# Shaping a minibinder for a ketosteroid isomerase-related protein

The target is a ketosteroid isomerase-related protein from Pseudomonadota. Its site is a stretch of β-sheet with aromatic and aliphatic side chains, bordered by loops rich in charged residues.

Target sequence: MELMAVAKQLVERVRDGDGTRLLDEIYDEDARSIEAWSPEGQDRETRGLDALRGKHAWWDEHMETHAMEVEGPFPHGRDKFALIYQVDATDRSNDQRFQMREVAVYTVADGKITREEFFYDRPG

Starting minibinder, 93 residues: SIEFEFEIDDSDELDDEAVDELLDEFYDAVEEELGSDDLLPLSDYDLAEEDDGIAYLPVILTVGDDLYFFRLGYDLDTGEAIFSLIFRMNFNR

The predicted pose of the binder on its target:
Amino acid sequence: MELMAVAKQLVERVRDGDGTRLLDEIYDEDARSIEAWSPEGQDRETRGLDALRGKHAWWDEHMETHAMEVEGPFPHGRDKFALIYQVDATDRSNDQRFQMREVAVYTVADGKITREEFFYDRPG
Amino acid sequence: SIEFEFEIDDSDELDDEAVDELLDEFYDAVEEELGSDDLLPLSDYDLAEEDDGIAYLPVILTVGDDLYFFRLGYDLDTGEAIFSLIFRMNFNR
Repeated sequence: MELMAVAKQLVERVRDGDGTRLLDEIYDEDARSIEAWSPEGQDRETRGLDALRGKHAWWDEHMETHAMEVEGPFPHGRDKFALIYQVDATDRSNDQRFQMREVAVYTVADGKITREEFFYDRPG
Repeated sequence: SIEFEFEIDDSDELDDEAVDELLDEFYDAVEEELGSDDLLPLSDYDLAEEDDGIAYLPVILTVGDDLYFFRLGYDLDTGEAIFSLIFRMNFNR
């Protein structure tokens, strides 16, 4: 089952702390990433692997990740699955530790992730 | 928080027909309580887990700008089923 093979690989790599390398292995070159929220006038969508690498690099620079728990995969139809993440991190800019939960829905085509969409509470 | 409780026919297994009936009742309750029929169904009998005689089935759905994760706990000995809200998040797309 191609969908669930991709989903299980993603889960394993996240649990191993190897999520950034996934971009080179199981993501489509033109994959889209949609955030739950963006500042007014900014696009919630990021497209392409270089841009996605930039988001991962930003997180690593600004956040200290203490734990990233993952629940799933939860299949939906033939081409989508969801994961639930629980993040425990410290914001380096103010040294505040925080916890957040998010749901991520992934679309798979031809053995590659083509779209990821995140759901989480709005900031503020 | 939101919690729905149902009892259906006693059974020592949670089969597809029982799941369909519970989900129908659950969806009706969600529509009545929350006012939406926009759903993202992620549950599947292949994802059911069993622990201490209780079957667990996740149900994830969105209603407007809210995402809900419910978990069905079905007691295989008594036939009692409860949809328990595990978490809700509000997002703005």

All structures and binding outcomes here are computed predictions, not measurements. Each variant is made from the best design so far, called the template, and compared with it.

## The fourth strand, the second strand and nearby loops

The first variant, M89F in the binder's fourth strand, underperforms the starting design in silico. M89 lies against target R101, V103, F119 and Y120, whereas the variant has no reliable predicted placement. A rigid ring may not fit where flexible methionine can bend.

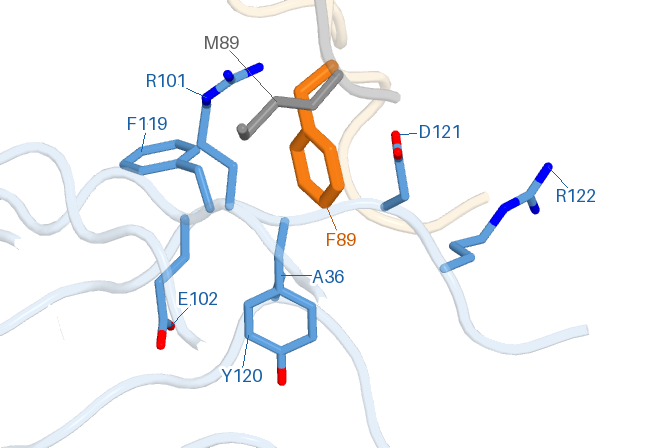
M89F overlaid on the template's pose, with the old side chain gray, the new one orange, and target residues including R101, F119 and Y120 blue. These views use one predicted model apiece and draw its polar contacts as dashes; a bond that most other predictions lack is treated as absent in the text.

The next variant combines A48G in a loop, P58V in the second strand and N90P in the fourth. It outperforms the starting design by a wide margin in silico, and adopts a different pose. Where P58 rested on target F74, V58 meets target H76 and A82 and hydrogen-bonds to H76 through its backbone. Valine has the backbone NH that proline lacks and favors strands, which may help here.

Binder G48 grazes target R78, where alanine had no steady contact, and P90 only brushes target D121, giving up the backbone hydrogen bond of N90. This comparison cannot divide the credit, and all three mutations pass into the new template.

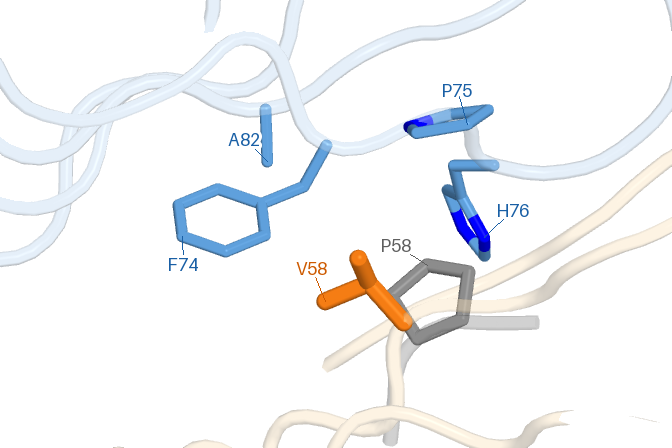
P58V beside target F74, P75, H76 and A82, with the old binder overlaid on the new pose.

F91H, in the binder's tail, greatly underperforms this template in silico. F91 nestles against target F119 and Y120, and with histidine the complex becomes uncertain. The smaller, more polar ring is probably a poor partner for this aromatic patch.

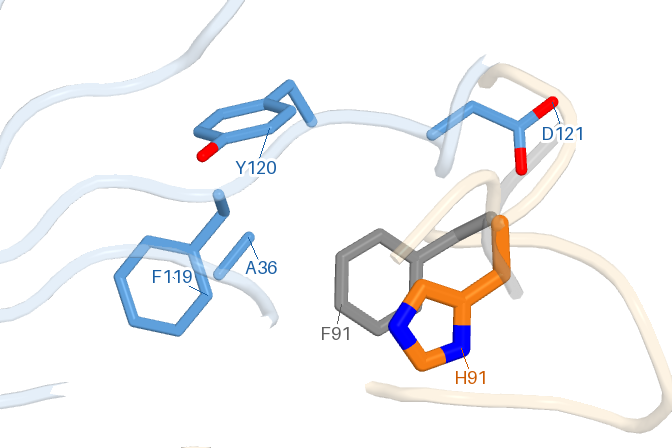
F91H overlaid on the template's pose, near target A36, F119, Y120 and D121.

Together, the loop mutations G48Q, G53Q and R93E underperform heavily in silico. Q48 reaches target P75, position 53 still has no steady contact, and E93 loses the hydrogen bond from R93 to the backbone of target A36. Glutamate removes a like-charge pairing with target R44 but forms no lasting salt bridge to it.

The pose also shifts. New contacts appear, including a salt bridge from binder R71 to target E71, while binder L42 leaves target F119 and binder D44 and D46 lose their backbone bonds to target H76 and R78. Those losses may outweigh the gains, though no single mutation can be blamed.

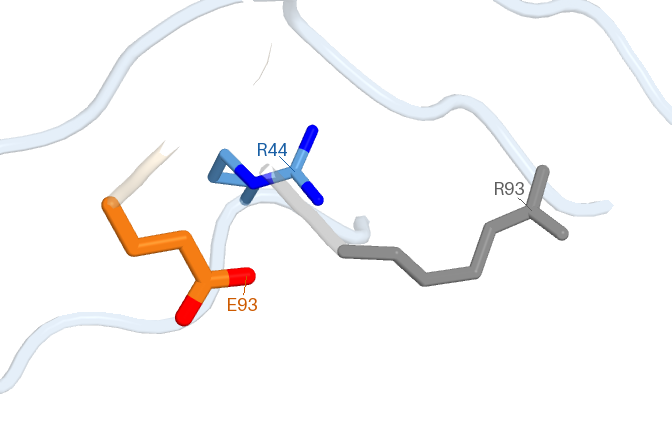
R93E near target R44, with the old binder overlaid on the new pose.

In the second strand, V58A underperforms by a large margin in silico. Alanine keeps the backbone bond to target H76 and adds one to P75, but loses valine's packing against H76 and A82. Although binder Y45 picks up H76, binder D46 loses its salt bridge to target R78, and binder I60 and R93 let go of target F119 and A36. An extra hydrogen bond apparently cannot replace the missing bulk.

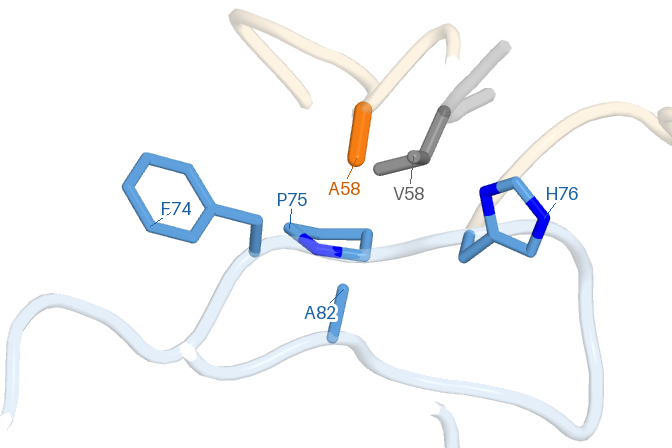
V58A among target F74, P75, H76 and A82.

## Around the target's F119

I60V, L67I and M89I alter the binder's second, third and fourth strands, and the combination strongly underperforms in silico. In the template, I60 and L67 cover target F119, while M89 lies along target R101. The variant finds no dependable pose. All three replacements remain hydrophobic but shorten the side chain or move its branch toward the backbone, so reach and shape may matter at one or more of these positions.

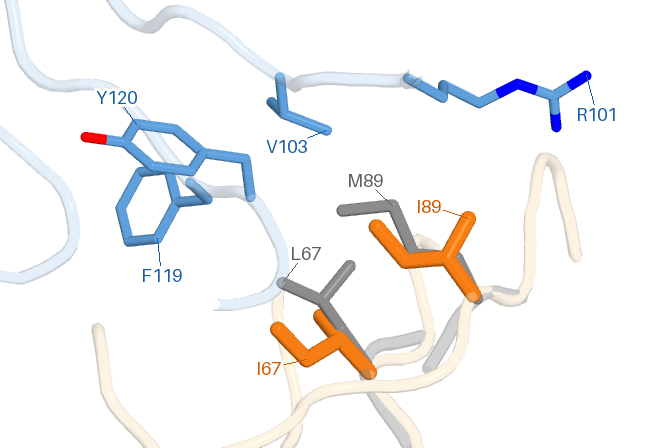
M89I and L67I overlaid on the template's pose, near target R101, V103, F119 and Y120.

A variant with I86T in the fourth strand and F91A and R93L in the tail also underperforms greatly in silico, and its placement is unresolved. I86 only skims target E71, F74 and I84 in the template. The tail mutations remove the ring that meets target F119 and Y120 and the arginine that bonds to target A36. Losing the ring is a plausible cause, given F91H, but it is not isolated here.

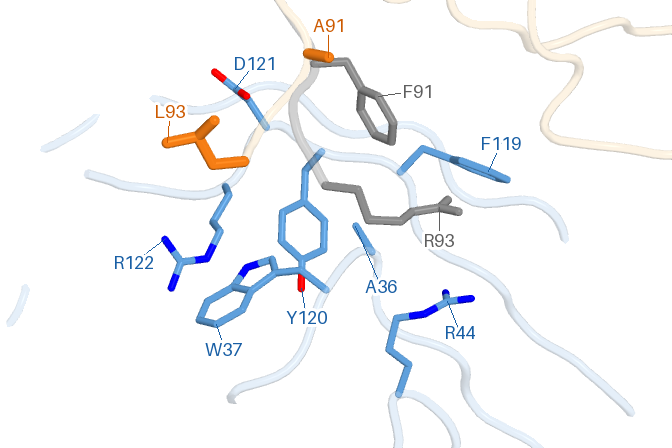
R93L and F91A overlaid on the template's pose, with target residues including A36, R44, F119 and Y120.

## The target's R78 loop and the adjoining sheet

With D46G, a loop mutation, the binder underperforms sharply in silico. D46 pairs its backbone with that of target R78, lies against that arginine and forms a salt bridge with it, despite the like charge of target D79 nearby. Glycine merely grazes target G77, and a new contact between binder V58 and target F74 does not compensate. Both the lost side chain and added flexibility could contribute.

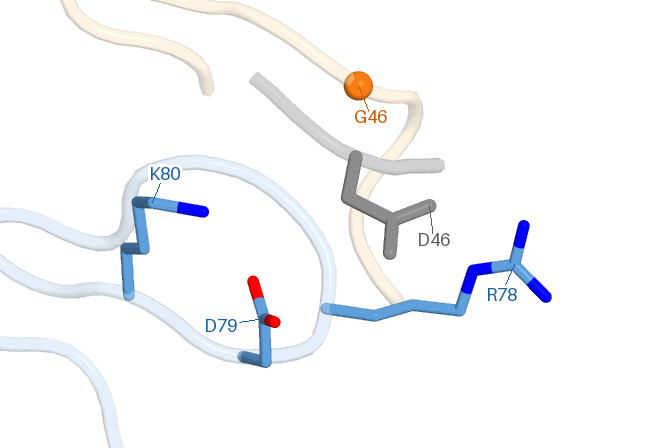
D46G beside target R78, D79 and K80.

L57A in the second strand underperforms in silico, though less severely. Leucine leans on target H76, while alanine makes only glancing contact with P75, H76 and G77. Binder Y45 gains contact with H76, and binder D46 stops packing against target R78. Leucine's length seems to help seat this edge of the interface.

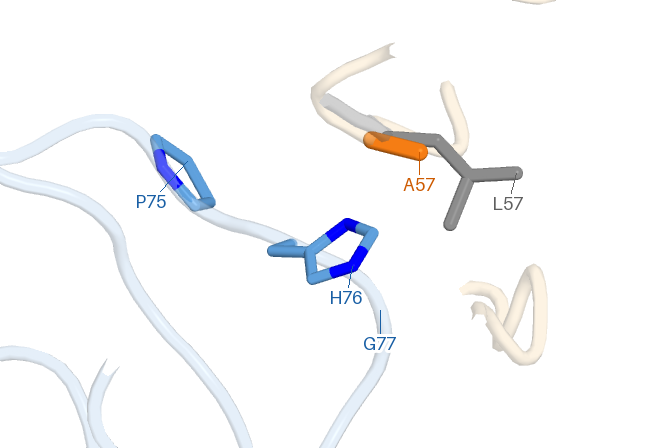
L57A next to target P75, H76 and G77.

Combining L42Q in a loop, F69R in the third strand and P90L in the fourth gives a variant that underperforms by far in silico. In the template, L42 touches target F119, F69 sits among target F74, A82, I84 and V103, and P90 brushes target D121. No convincing complex emerges for the variant. Burying arginine's charge in that hydrophobic patch would probably be costly, but the other mutations may share responsibility.

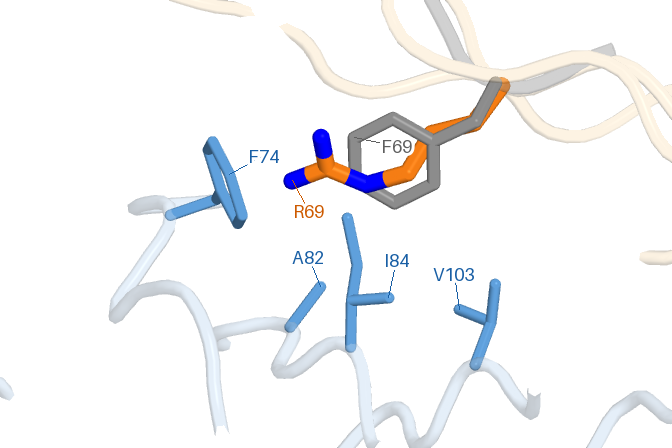
F69R overlaid on the template's pose, among target F74, A82, I84 and V103.

Y56S, in the second strand, performs about level with the template in silico. Serine gives up tyrosine's contact with target P75 but retains the backbone-to-backbone hydrogen bond with target G77, suggesting that the ring is dispensable. The mutation is not carried forward.

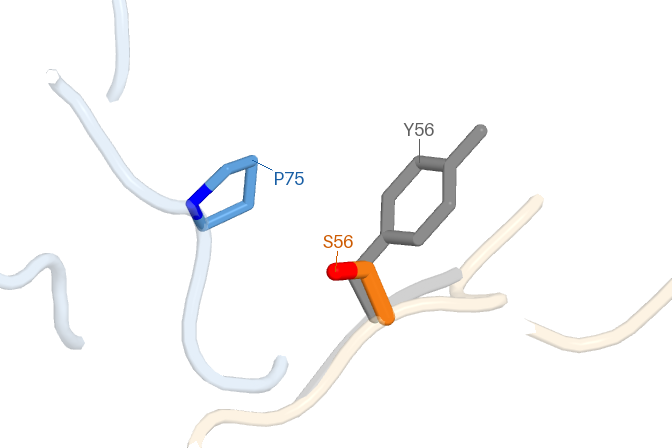
Y56S beside target P75.

## Across the sheet and along its rim

F87D in the fourth strand underperforms drastically in silico. F87 contacts target I84, R101 and V103, and the aspartate variant cannot be placed with confidence. Although aspartate could in principle pair with R101, the cost of stripping water from a charge beside isoleucine and valine likely dominates.

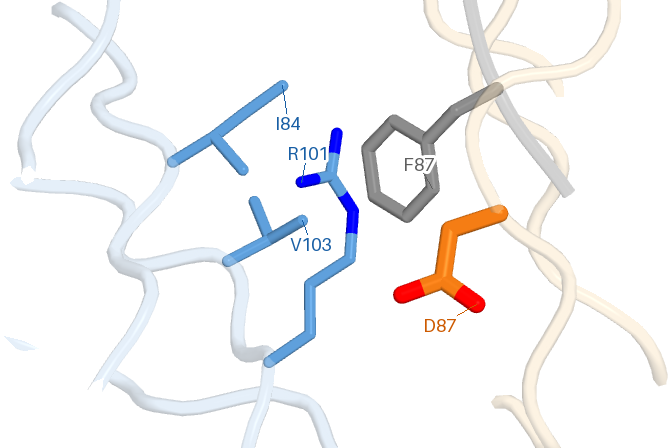
F87D near target I84, R101 and V103.

P90N restores the starting residue in the fourth strand, and the variant underperforms by a wide margin in silico. Either residue only brushes target D121, so local contacts do not explain the result. The pose shifts, bringing binder L40 onto target H76 and V105, while binder L42 leaves target F119 and the backbone bonds from binder D44 and D46 disappear. Proline matters in this template, perhaps because it restricts the backbone's shape.

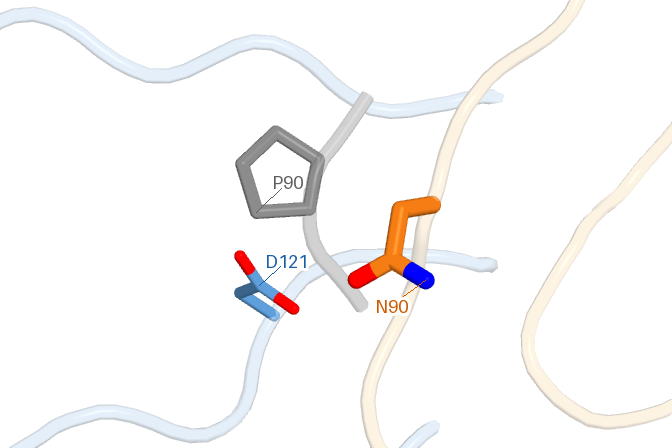
P90N beside target D121.

The loop mutation L42E heavily underperforms in silico. Leucine rests against target F119, and with glutamate there is no trustworthy pose. A carboxylate is presumably ill suited to covering that nonpolar ring.

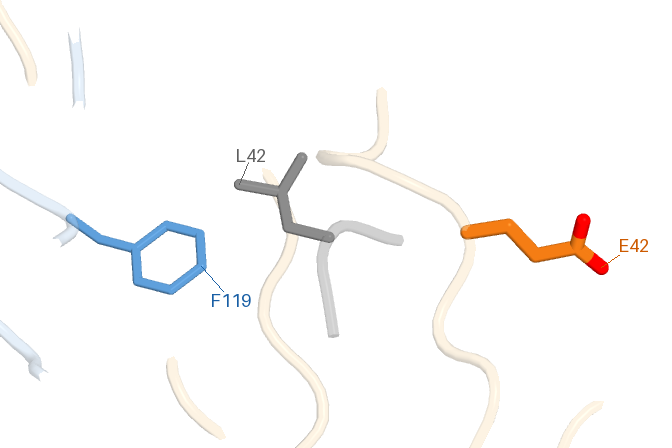
L42E overlaid on the template's pose, next to target F119.

Back in the fourth strand, F87L outperforms the template in silico and takes its place. Leucine keeps the contacts with target I84 and R101 and loses V103, while neighboring binder I86 now settles against target F74. Read alongside F87D, this suggests that the position needs a hydrophobic side chain, and that a somewhat smaller one lets the strand fit more closely.

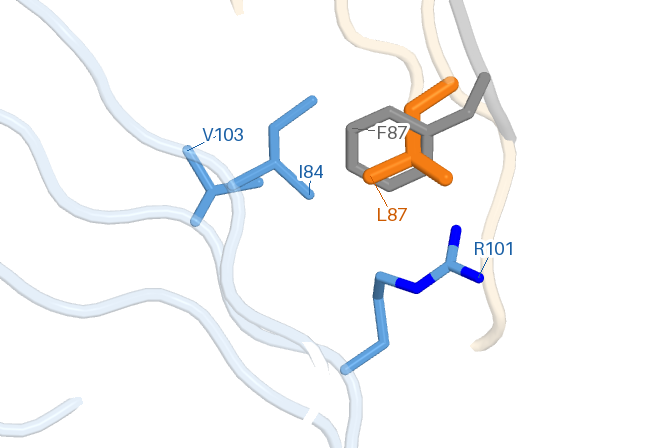
F87L near target I84, R101 and V103.

On this new template, the loop mutation D46E greatly underperforms in silico. D46 pairs its backbone with target R78 and sits close to target D79, whereas the variant's placement is uncertain. Keeping the charge is evidently not enough. The longer side chain may disturb the loop or approach D79 too closely, and together with D46G this points to a need for aspartate's particular geometry.

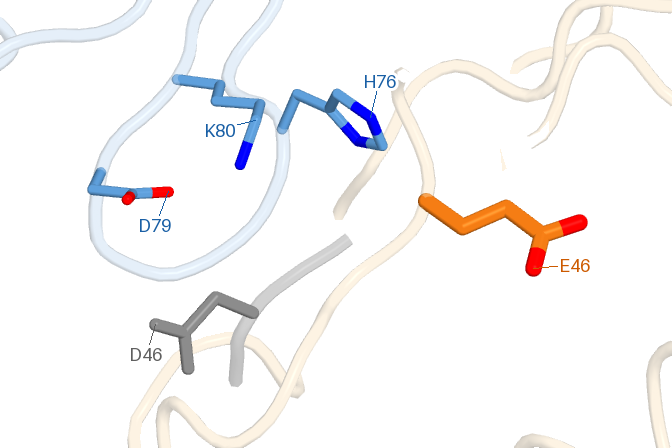
D46E overlaid on the template's pose, near target H76, D79 and K80.

## The whole interface

The best design overall carries A48G, P58V, F87L and N90P. It far outperforms the starting design in silico, and its interface is predicted with confidence.

Final sequence: SIEFEFEIDDSDELDDEAVDELLDEFYDAVEEELGSDDLLPLSDYDLGEEDDGIAYLVVILTVGDDLYFFRLGYDLDTGEAIFSLILRMPFNR

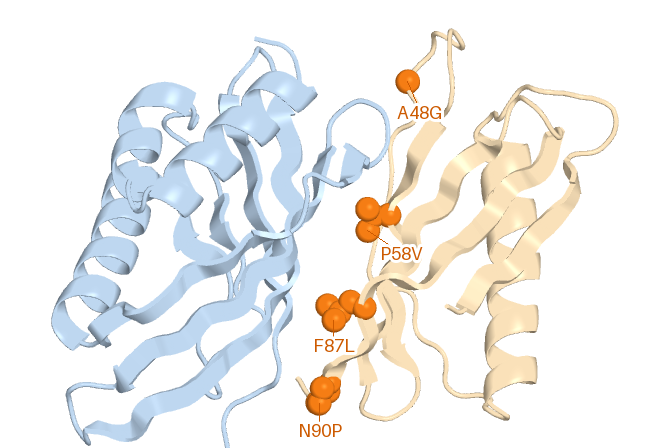
The final complex, with the target pale blue, the binder pale orange and side chains that differ from the start shown as orange spheres.

The predictions favor a binder that covers the target's sheet with well-fitted hydrophobic side chains. Binder F69 sits among target F74, A82, I84 and V103, with I86 also on F74. Binder L42, I60, L67 and F91 gather around target F119, and M89 lies along target R101. Single mutations support leucine over phenylalanine at binder position 87, phenylalanine over histidine at 91, a nonpolar residue at 42 and, in the starting pose, methionine over phenylalanine at 89. Positions 60, 67, 69 and 86 change only in combinations, so their individual needs are less certain.

Along target H76 to R78, the predictions favor backbone hydrogen bonds from binder positions 44, 46, 56 and 58, supported by aspartate at 46 and aliphatic bulk at 57 and 58. Position 56 tolerates serine, while proline is preferred at 90 despite its slight contact. They disfavor negative charge at binder positions 42 and 87, trimming 57 or 58 to alanine, and either removing or lengthening the side chain of D46.